The target is an anti-sigma factor antagonist.

Target sequence: MHVAQHGQVCLITVRGEMDYDDAEAFQAAWDAADRAALPTTAVDLTQVTFGDSMLLGALLNARRRHEADGRDLILVGPLQPAVTRLLAVTGMHDYFTIADTGPAPIS

Starting antibody Fv, numbered sequentially along each chain (H: heavy, L: light; target residues unprefixed): VH: QITLKESGPTLVKPTQTLTLTCTFSGFSLSTEGVFISWIRQPPGKALEWLASILGDVIKANNPSLKSRLTVTKDTSKNQVVLTMTNMDPVDTATYYCARNGGGGRLQLAVAVWGQGTLVTVSS VL: DIQMTQSPSSLSTSVGDRVTITCRASQGISNNLAWYQQKPGKAPKLLIYAASSLQSGVASRFSGSGSGTDFTFTISSLQPEDVATYFCQQHQRLPLTFGQGTKLEIK

Modelled complex:
Amino acid sequence: MHVAQHGQVCLITVRGEMDYDDAEAFQAAWDAADRAALPTTAVDLTQVTFGDSMLLGALLNARRRHEADGRDLILVGPLQPAVTRLLAVTGMHDYFTIADTGPAPIS
Amino acid sequence: QITLKESGPTLVKPTQTLTLTCTFSGFSLSTEGVFISWIRQPPGKALEWLASILGDVIKANNPSLKSRLTVTKDTSKNQVVLTMTNMDPVDTATYYCARNGGGGRLQLAVAVWGQGTLVTVSS
Amino acid sequence: DIQMTQSPSSLSTSVGDRVTITCRASQGISNNLAWYQQKPGKAPKLLIYAASSLQSGVASRFSGSGSGTDFTFTISSLQPEDVATYFCQQHQRLPLTFGQGTKLEIK
């Protein structure tokens, strides 16, 4: 999990399978975004191959933090099938702003 | 007051490359935390989204046009540039640059539009 | 892509009348819907975002409602200066998509 600042955007890149072992890494990433206090945080999920209820909980926590501070949260897609299914079966897909970017990876 | 102004050629020939520049006033692109978009409108037709950029690293192109479109940002000139290759008469339209909103619920709504520039593609 | 369908395609009515335009999304977009006014030869102007939030500087006779897939735009009392084409736009995700427009005229 990688956190970088690109001007007024806090970019968080997430890769691979996300499960309960990653909860502290998400907490640290959200804390870093809060400290940066940039107007927009982009979470790149294009390389996430699996996620469970912990991933959903982490994303909902990020949404709550950004709403509380008046900061914007955007998910960078396209989302892989496992992540799309996670959001769909929980009814949460509509809760996030999603920017599908073609095949261009994030550094 | 934030304003956007499109500039570039108004007449291009088929197969040529179109380059349009959007110049921003009233705010700085170096402090920009919102999407900047290019949108076109053929005469008498609906608006069509072309591309959006957020920071230098997040870019999205209309899938039907993606190989033809390049969007870049030049913060030193406070400009965003659209390049569109292989122009055809069907690409005749008014081209708008646009600043998408920020502040949560506005993120991808278009808060500020440029005045637009008509580009005609004709032999 | 999320397709946006507007109805009616055109409308002719009298000054002082209530005007209603509808917009339907091909899938759920929560409240992420904007309405624009476009006068001939001019750029669109944002009127409403998040389905019902009035943009700053927009007259209170304009309103919006709906969530999910079905949305309504209303002019409570039509004024001569409201002659224009009106568009909806979903703003939940990229690619951005627009309704085909509703041309509003005065009898």

Every structure and outcome here is a computed prediction, without experimental confirmation.

## Trial 1: L:Leu94→Thr

In CDR-L3, L:Leu94 pairs its backbone with that of Ile98 and rests on Ala99. With threonine here, predicted binding rises, and the variant becomes the current lead. Threonine keeps those contacts and adds a hydrogen bond to the Asp100 backbone, a likely source of the gain. Elsewhere, H:Phe35 and H:Ile58 reach Ala99, and H:Asp56 bonds to His6.

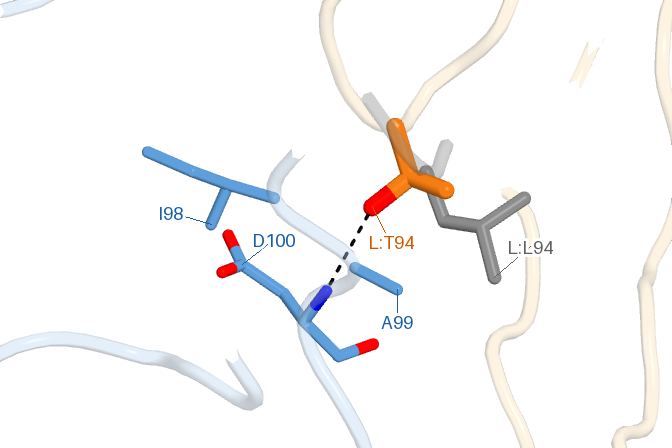
L:Leu94→Thr beside Ile98, Ala99 and Asp100, with the old side chain gray, the new one orange and target residues blue. The close-ups each come from a single predicted structure, whose polar contacts are dashed; some don't hold up in repeat predictions, and the text doesn't count them.

## Trial 2: L:Gln92→Phe

L:Gln92, also in CDR-L3, hydrogen-bonds to the His93 and Phe96 backbones, touches Asp94 and pairs backbones with Ile98. Modeling suggests that with phenylalanine the binder loses much of its affinity. No reliable pose emerges, but the ring plainly cannot supply the amide's hydrogen bonds.

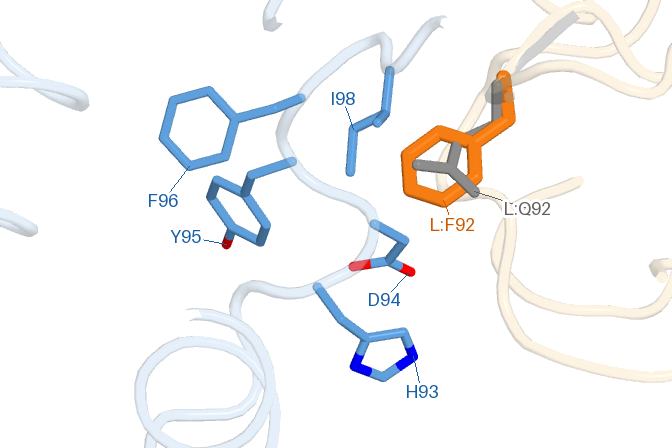
L:Gln92→Phe laid onto the earlier pose, near His93, Asp94, Phe96 and Ile98.

## Trial 3: H:Gly104→Phe

H:Gly104 in CDR-H3 bonds through its backbone to Gly70 and Asp72. Phenylalanine makes for a better predicted binder and is carried forward. The Gly70 bond goes, the Asp72 bond stays, and the ring lies against Arg63, His66 and Glu67. It probably helps by covering helical surface, where even charged residues offer nonpolar stems.

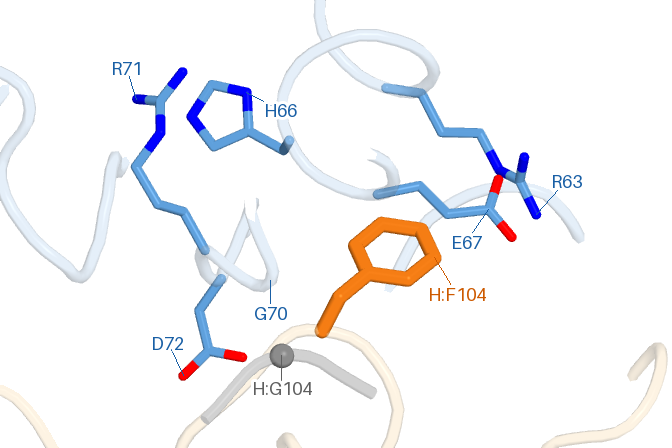
H:Gly104→Phe with Arg63, His66, Glu67 and Asp72.

## Trial 4: L:Gln92→Tyr

Tyrosine now replaces the glutamine that bonds to the His93 and Phe96 backbones. The variant is expected to bind far more loosely than the current lead. Tyrosine leans on His93 and keeps the Ile98 pairing, but the amide's bonds vanish, as do the contacts of H:Val57 with Val9 and H:Ile58 with Ala99. A hydroxyl on a bulky ring seems no substitute for a well-placed amide.

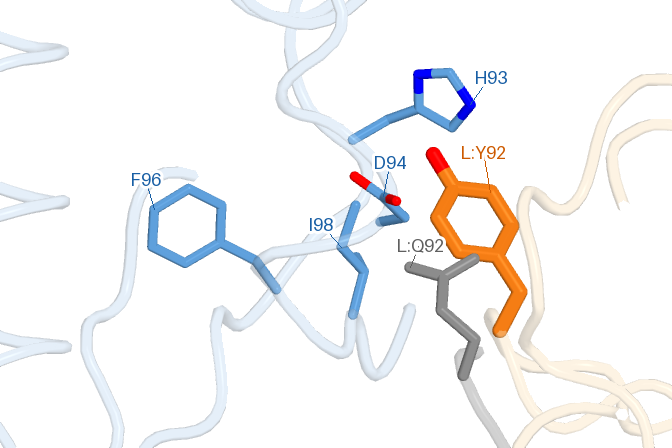
L:Gln92→Tyr with His93, Asp94, Phe96 and Ile98.

## Trial 5: L:Arg93→Tyr

L:Arg93 in CDR-L3 lies against Ile98 and forms a salt bridge with Asp100. The computed effect of tyrosine on binding is strongly unfavorable. The variant cannot be placed with confidence, so blaming the missing positive charge is only an inference.

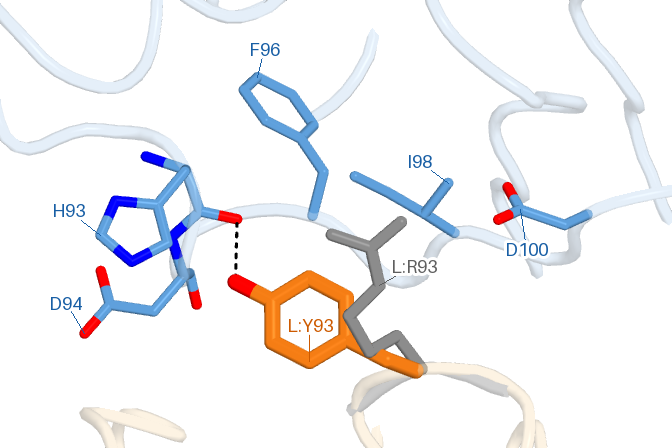
L:Arg93→Tyr with His93, Ile98 and Asp100.

## Trial 6: H:Ala60→Ser

H:Ala60 in CDR-H2 only grazes Asp100, Thr101 and Gly102. With serine, modeled binding rises, and the change joins the current lead. Serine hydrogen-bonds to the Asp100 backbone, apparently turning a loose contact into a specific one with little added bulk.

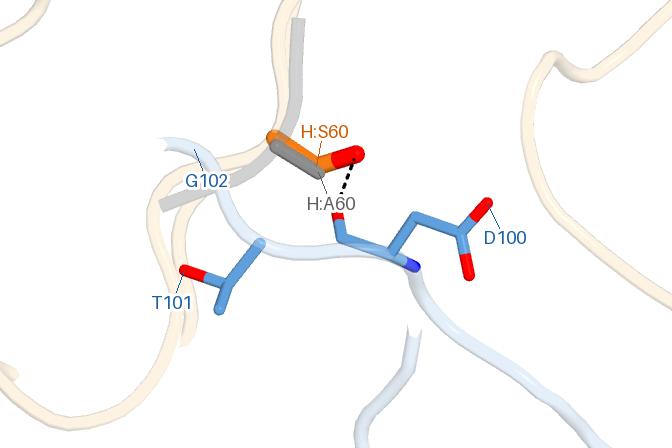
H:Ala60→Ser beside Asp100, Thr101 and Gly102.

## Trial 7: H:Gly55→Gln

H:Gly55 in CDR-H2 has no consistent contact with the target. Modeling suggests that glutamine costs the binder a great deal of affinity. There is no dependable pose, and contacts do not explain the loss. The loop may need a backbone shape that glycine adopts most easily.

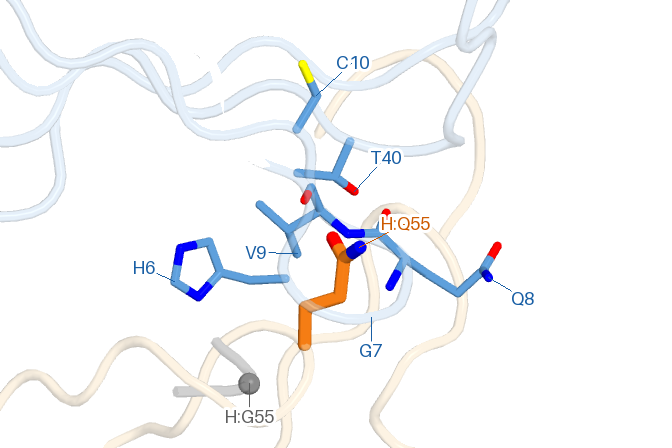
H:Gly55→Gln laid onto the earlier pose, near His6, Gln8, Val9 and Thr40.

## Trial 8: H:Gly33→Ser

The backbone of H:Gly33 in CDR-H1 hydrogen-bonds to Thr40. Against this target, serine makes for a better predicted binder and is kept. It preserves that bond and settles against Gln8 and Pro39, probably filling spare room. Meanwhile, H:Arg105 bonds to the Asp94 backbone but nears the like-charged Arg63, and H:Gln107 loses its bond to Thr97.

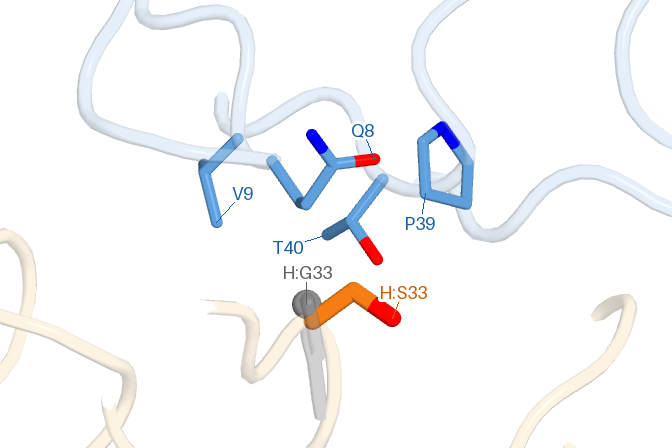
H:Gly33→Ser with Gln8, Pro39 and Thr40.

## Trial 9: L:Arg93→Ile

Isoleucine replaces the arginine that spans Ile98 and Asp100. Predicted binding is far looser than for the current lead. Isoleucine still touches Ile98, but the salt bridge is gone, along with the backbone bond from H:Lys59 to Thr101. Together with the tyrosine result, this suggests that hydrophobic contact cannot stand in for the charge.

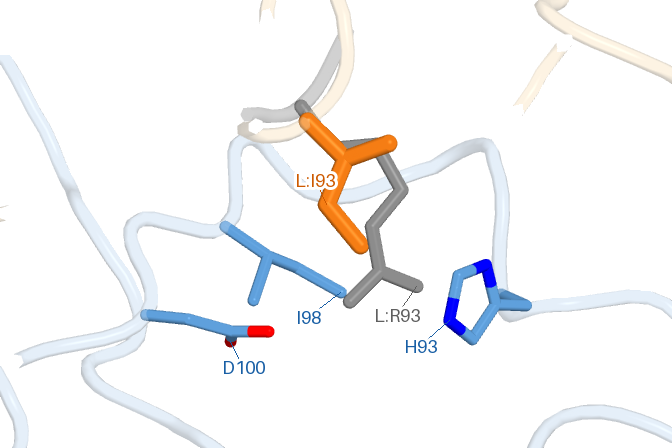
L:Arg93→Ile with His93, Ile98 and Asp100.

## Trial 10: H:Leu54→Ile

H:Leu54 in CDR-H2 sits against Val9 on a target strand. Swapping it for its isomer has a strongly unfavorable predicted effect on binding. The pose shifts, and isoleucine merely brushes Ala99. H:Phe35 trades Ala99 for Thr40 and H:Phe104 gains Gly70, while H:Asp56 loses its His6 bond and H:Val57 leaves Val9. Branching closer to the backbone may spoil the fit.

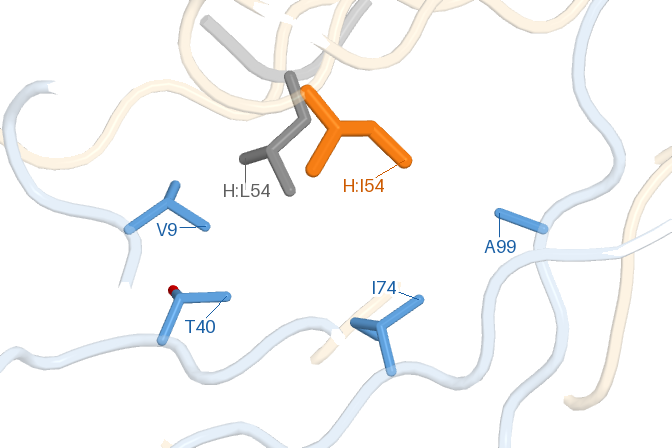
H:Leu54→Ile with Val9, Thr40, Ile74 and Ala99.

## Trial 11: H:Leu54→Tyr

The same leucine on Val9 becomes tyrosine, and binding drops sharply in the model. Tyrosine keeps Val9 and both touches and hydrogen-bonds to Thr40, yet H:Asp56 again loses its bond to His6. Since both replacements break that bond, leucine's shape may matter for seating its neighbors.

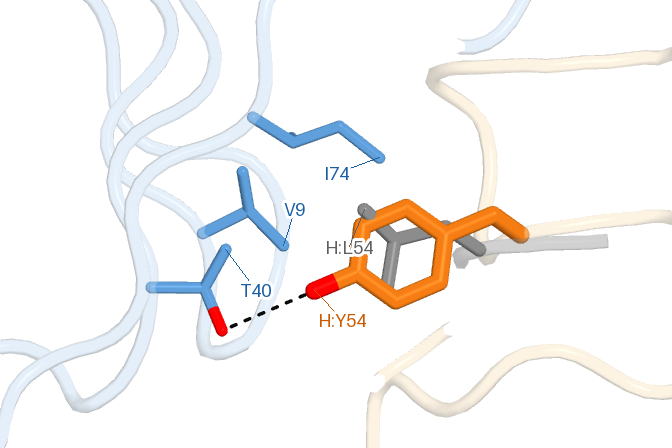
H:Leu54→Tyr with Val9, Thr40 and Ile74.

## Trial 12: H:Ser60→Arg

H:Ser60 hydrogen-bonds to the Asp100 backbone. Modeling suggests a large loss of affinity with arginine, and yields no trustworthy pose. Although the nearby aspartate offers an opposite charge, a site that accepts alanine and serine may lack room for so long a side chain.

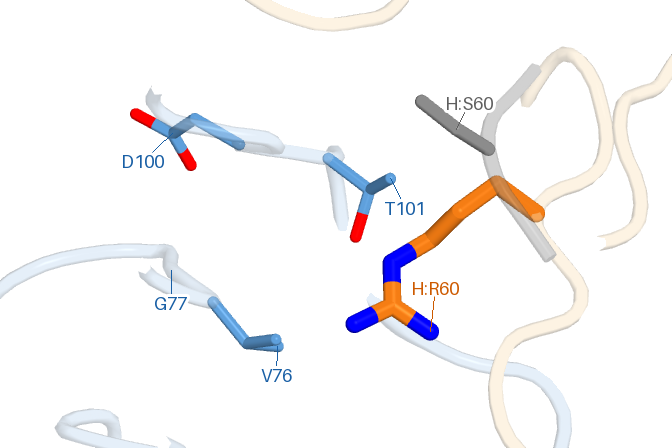
H:Ser60→Arg with Val76, Asp100 and Thr101.

## Trial 13: H:Phe35→Leu

H:Phe35 in CDR-H1 covers the strand residues Ile74 and Ala99. Leucine makes for a much worse predicted binder. It scarcely reaches Ile74, while H:Phe104 loses His66 and H:Arg105 loses its Asp94 bond. This nonpolar patch appears to need the ring's reach and breadth.

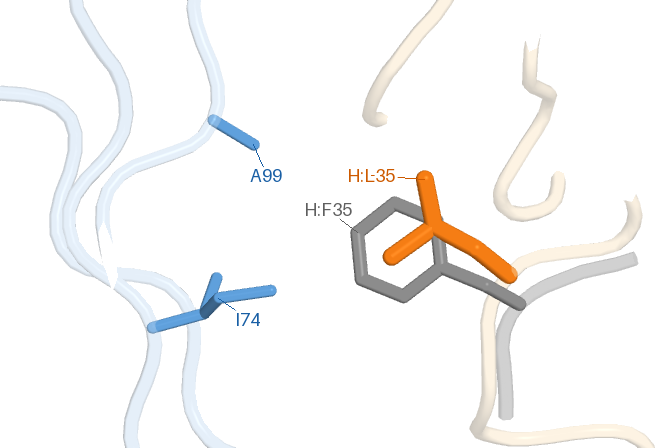
H:Phe35→Leu beside Ile74 and Ala99.

## Trial 14: H:Gly103→Tyr

H:Gly103 in CDR-H3 hydrogen-bonds to Asp72 through its backbone. The tyrosine variant is expected to bind more loosely than the current lead. The bond gives way to a glancing contact, H:Phe104 leaves Arg63 and His66, and H:Arg105 loses its Asp94 bond. The added bulk probably disturbs the loop as a whole.

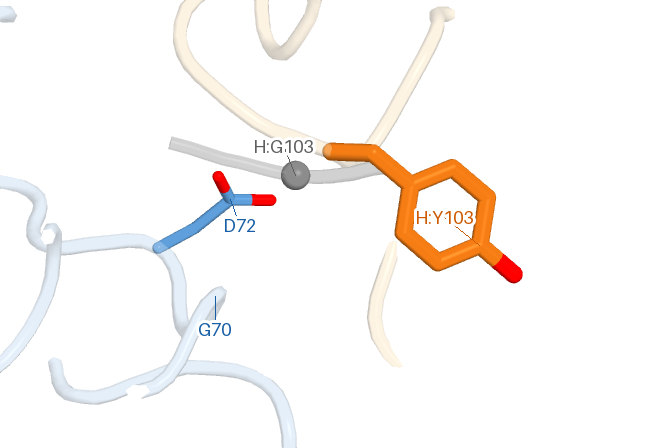
H:Gly103→Tyr near Gly70 and Asp72.

## Trial 15: H:Ala109→Leu

H:Ala109 in CDR-H3 makes no lasting contact with the target. The computed effect of leucine on binding is favorable, and the change enters the current lead. Leucine makes no lasting contact either, and H:Phe104 loses His66, so contacts do not account for the gain. Support for the loop from within the antibody is one possibility.

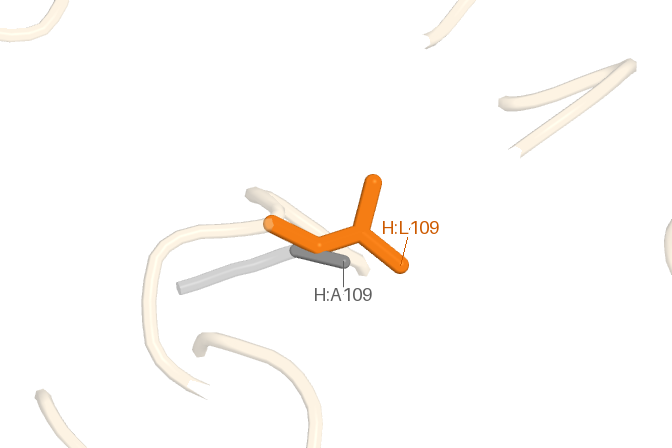
H:Ala109→Leu, with no target residue close enough to draw.

## Trial 16: H:Glu32→Asp

H:Glu32 in CDR-H1 just skims Gln8. With aspartate, predicted binding holds about steady, and the current lead keeps glutamate. Aspartate skims Gln8 too, while H:Arg105 picks up Tyr95. Shortening an acid at such a marginal contact seems to matter little.

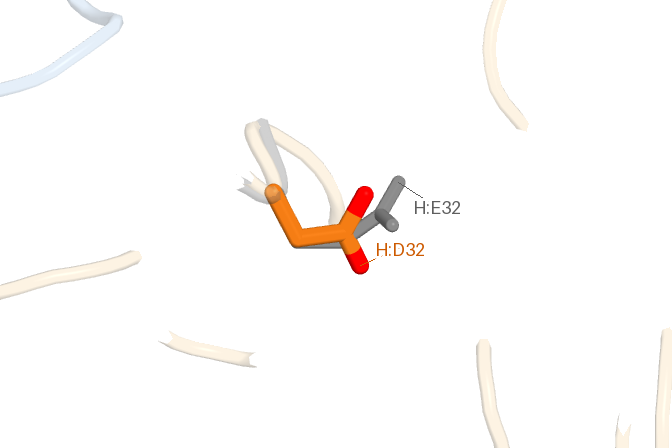
H:Glu32→Asp, with no target residue near enough to show.

## What the predictions favor

The best design combines L:Leu94→Thr, H:Gly104→Phe, H:Ala60→Ser, H:Gly33→Ser and H:Ala109→Leu. It is predicted to bind far better than the starting antibody, with a confidently modeled interface.

Final sequence: VH: QITLKESGPTLVKPTQTLTLTCTFSGFSLSTESVFISWIRQPPGKALEWLASILGDVIKSNNPSLKSRLTVTKDTSKNQVVLTMTNMDPVDTATYYCARNGGGFRLQLLVAVWGQGTLVTVSS VL: DIQMTQSPSSLSTSVGDRVTITCRASQGISNNLAWYQQKPGKAPKLLIYAASSLQSGVASRFSGSGSGTDFTFTISSLQPEDVATYFCQQHQRTPLTFGQGTKLEIK

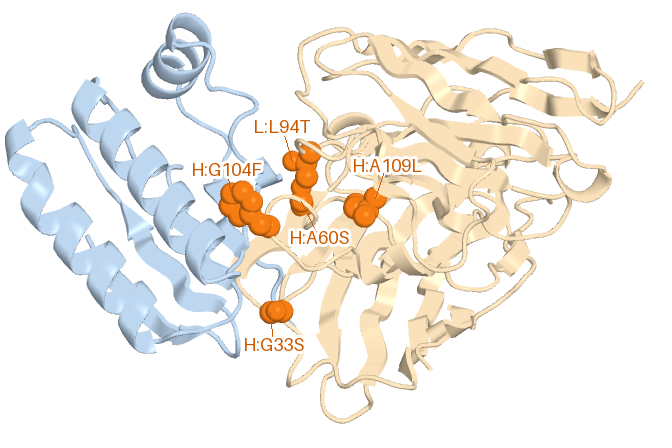
The final complex, with the target pale blue, the binder pale orange and the side chains that differ from the start as orange spheres.

Along the target stretch from His93 to Asp100, the predictions favor well-placed polar groups. Glutamine at L:92, threonine at L:94 and serine at H:60 bond to exposed backbone, while arginine at L:93 pairs with the charge of Asp100.

Elsewhere they favor closely fitting shapes: phenylalanine at H:35 over Ile74 and Ala99, leucine at H:54 on Val9, a small serine at H:33 beside Gln8 and Pro39, and phenylalanine at H:104 against the helix. Leucine is also preferred at H:109, for reasons the contacts leave open.

They argue against aromatic rings at L:92, uncharged replacements at L:93, a smaller side chain at H:35, a reshaped one at H:54 and a long one at H:60. Glycines are best judged individually: H:33 and H:104 gain from side chains that preserve the backbone bonds to Thr40 and Asp72, whereas the predictions favor keeping glycine at H:55 and H:103.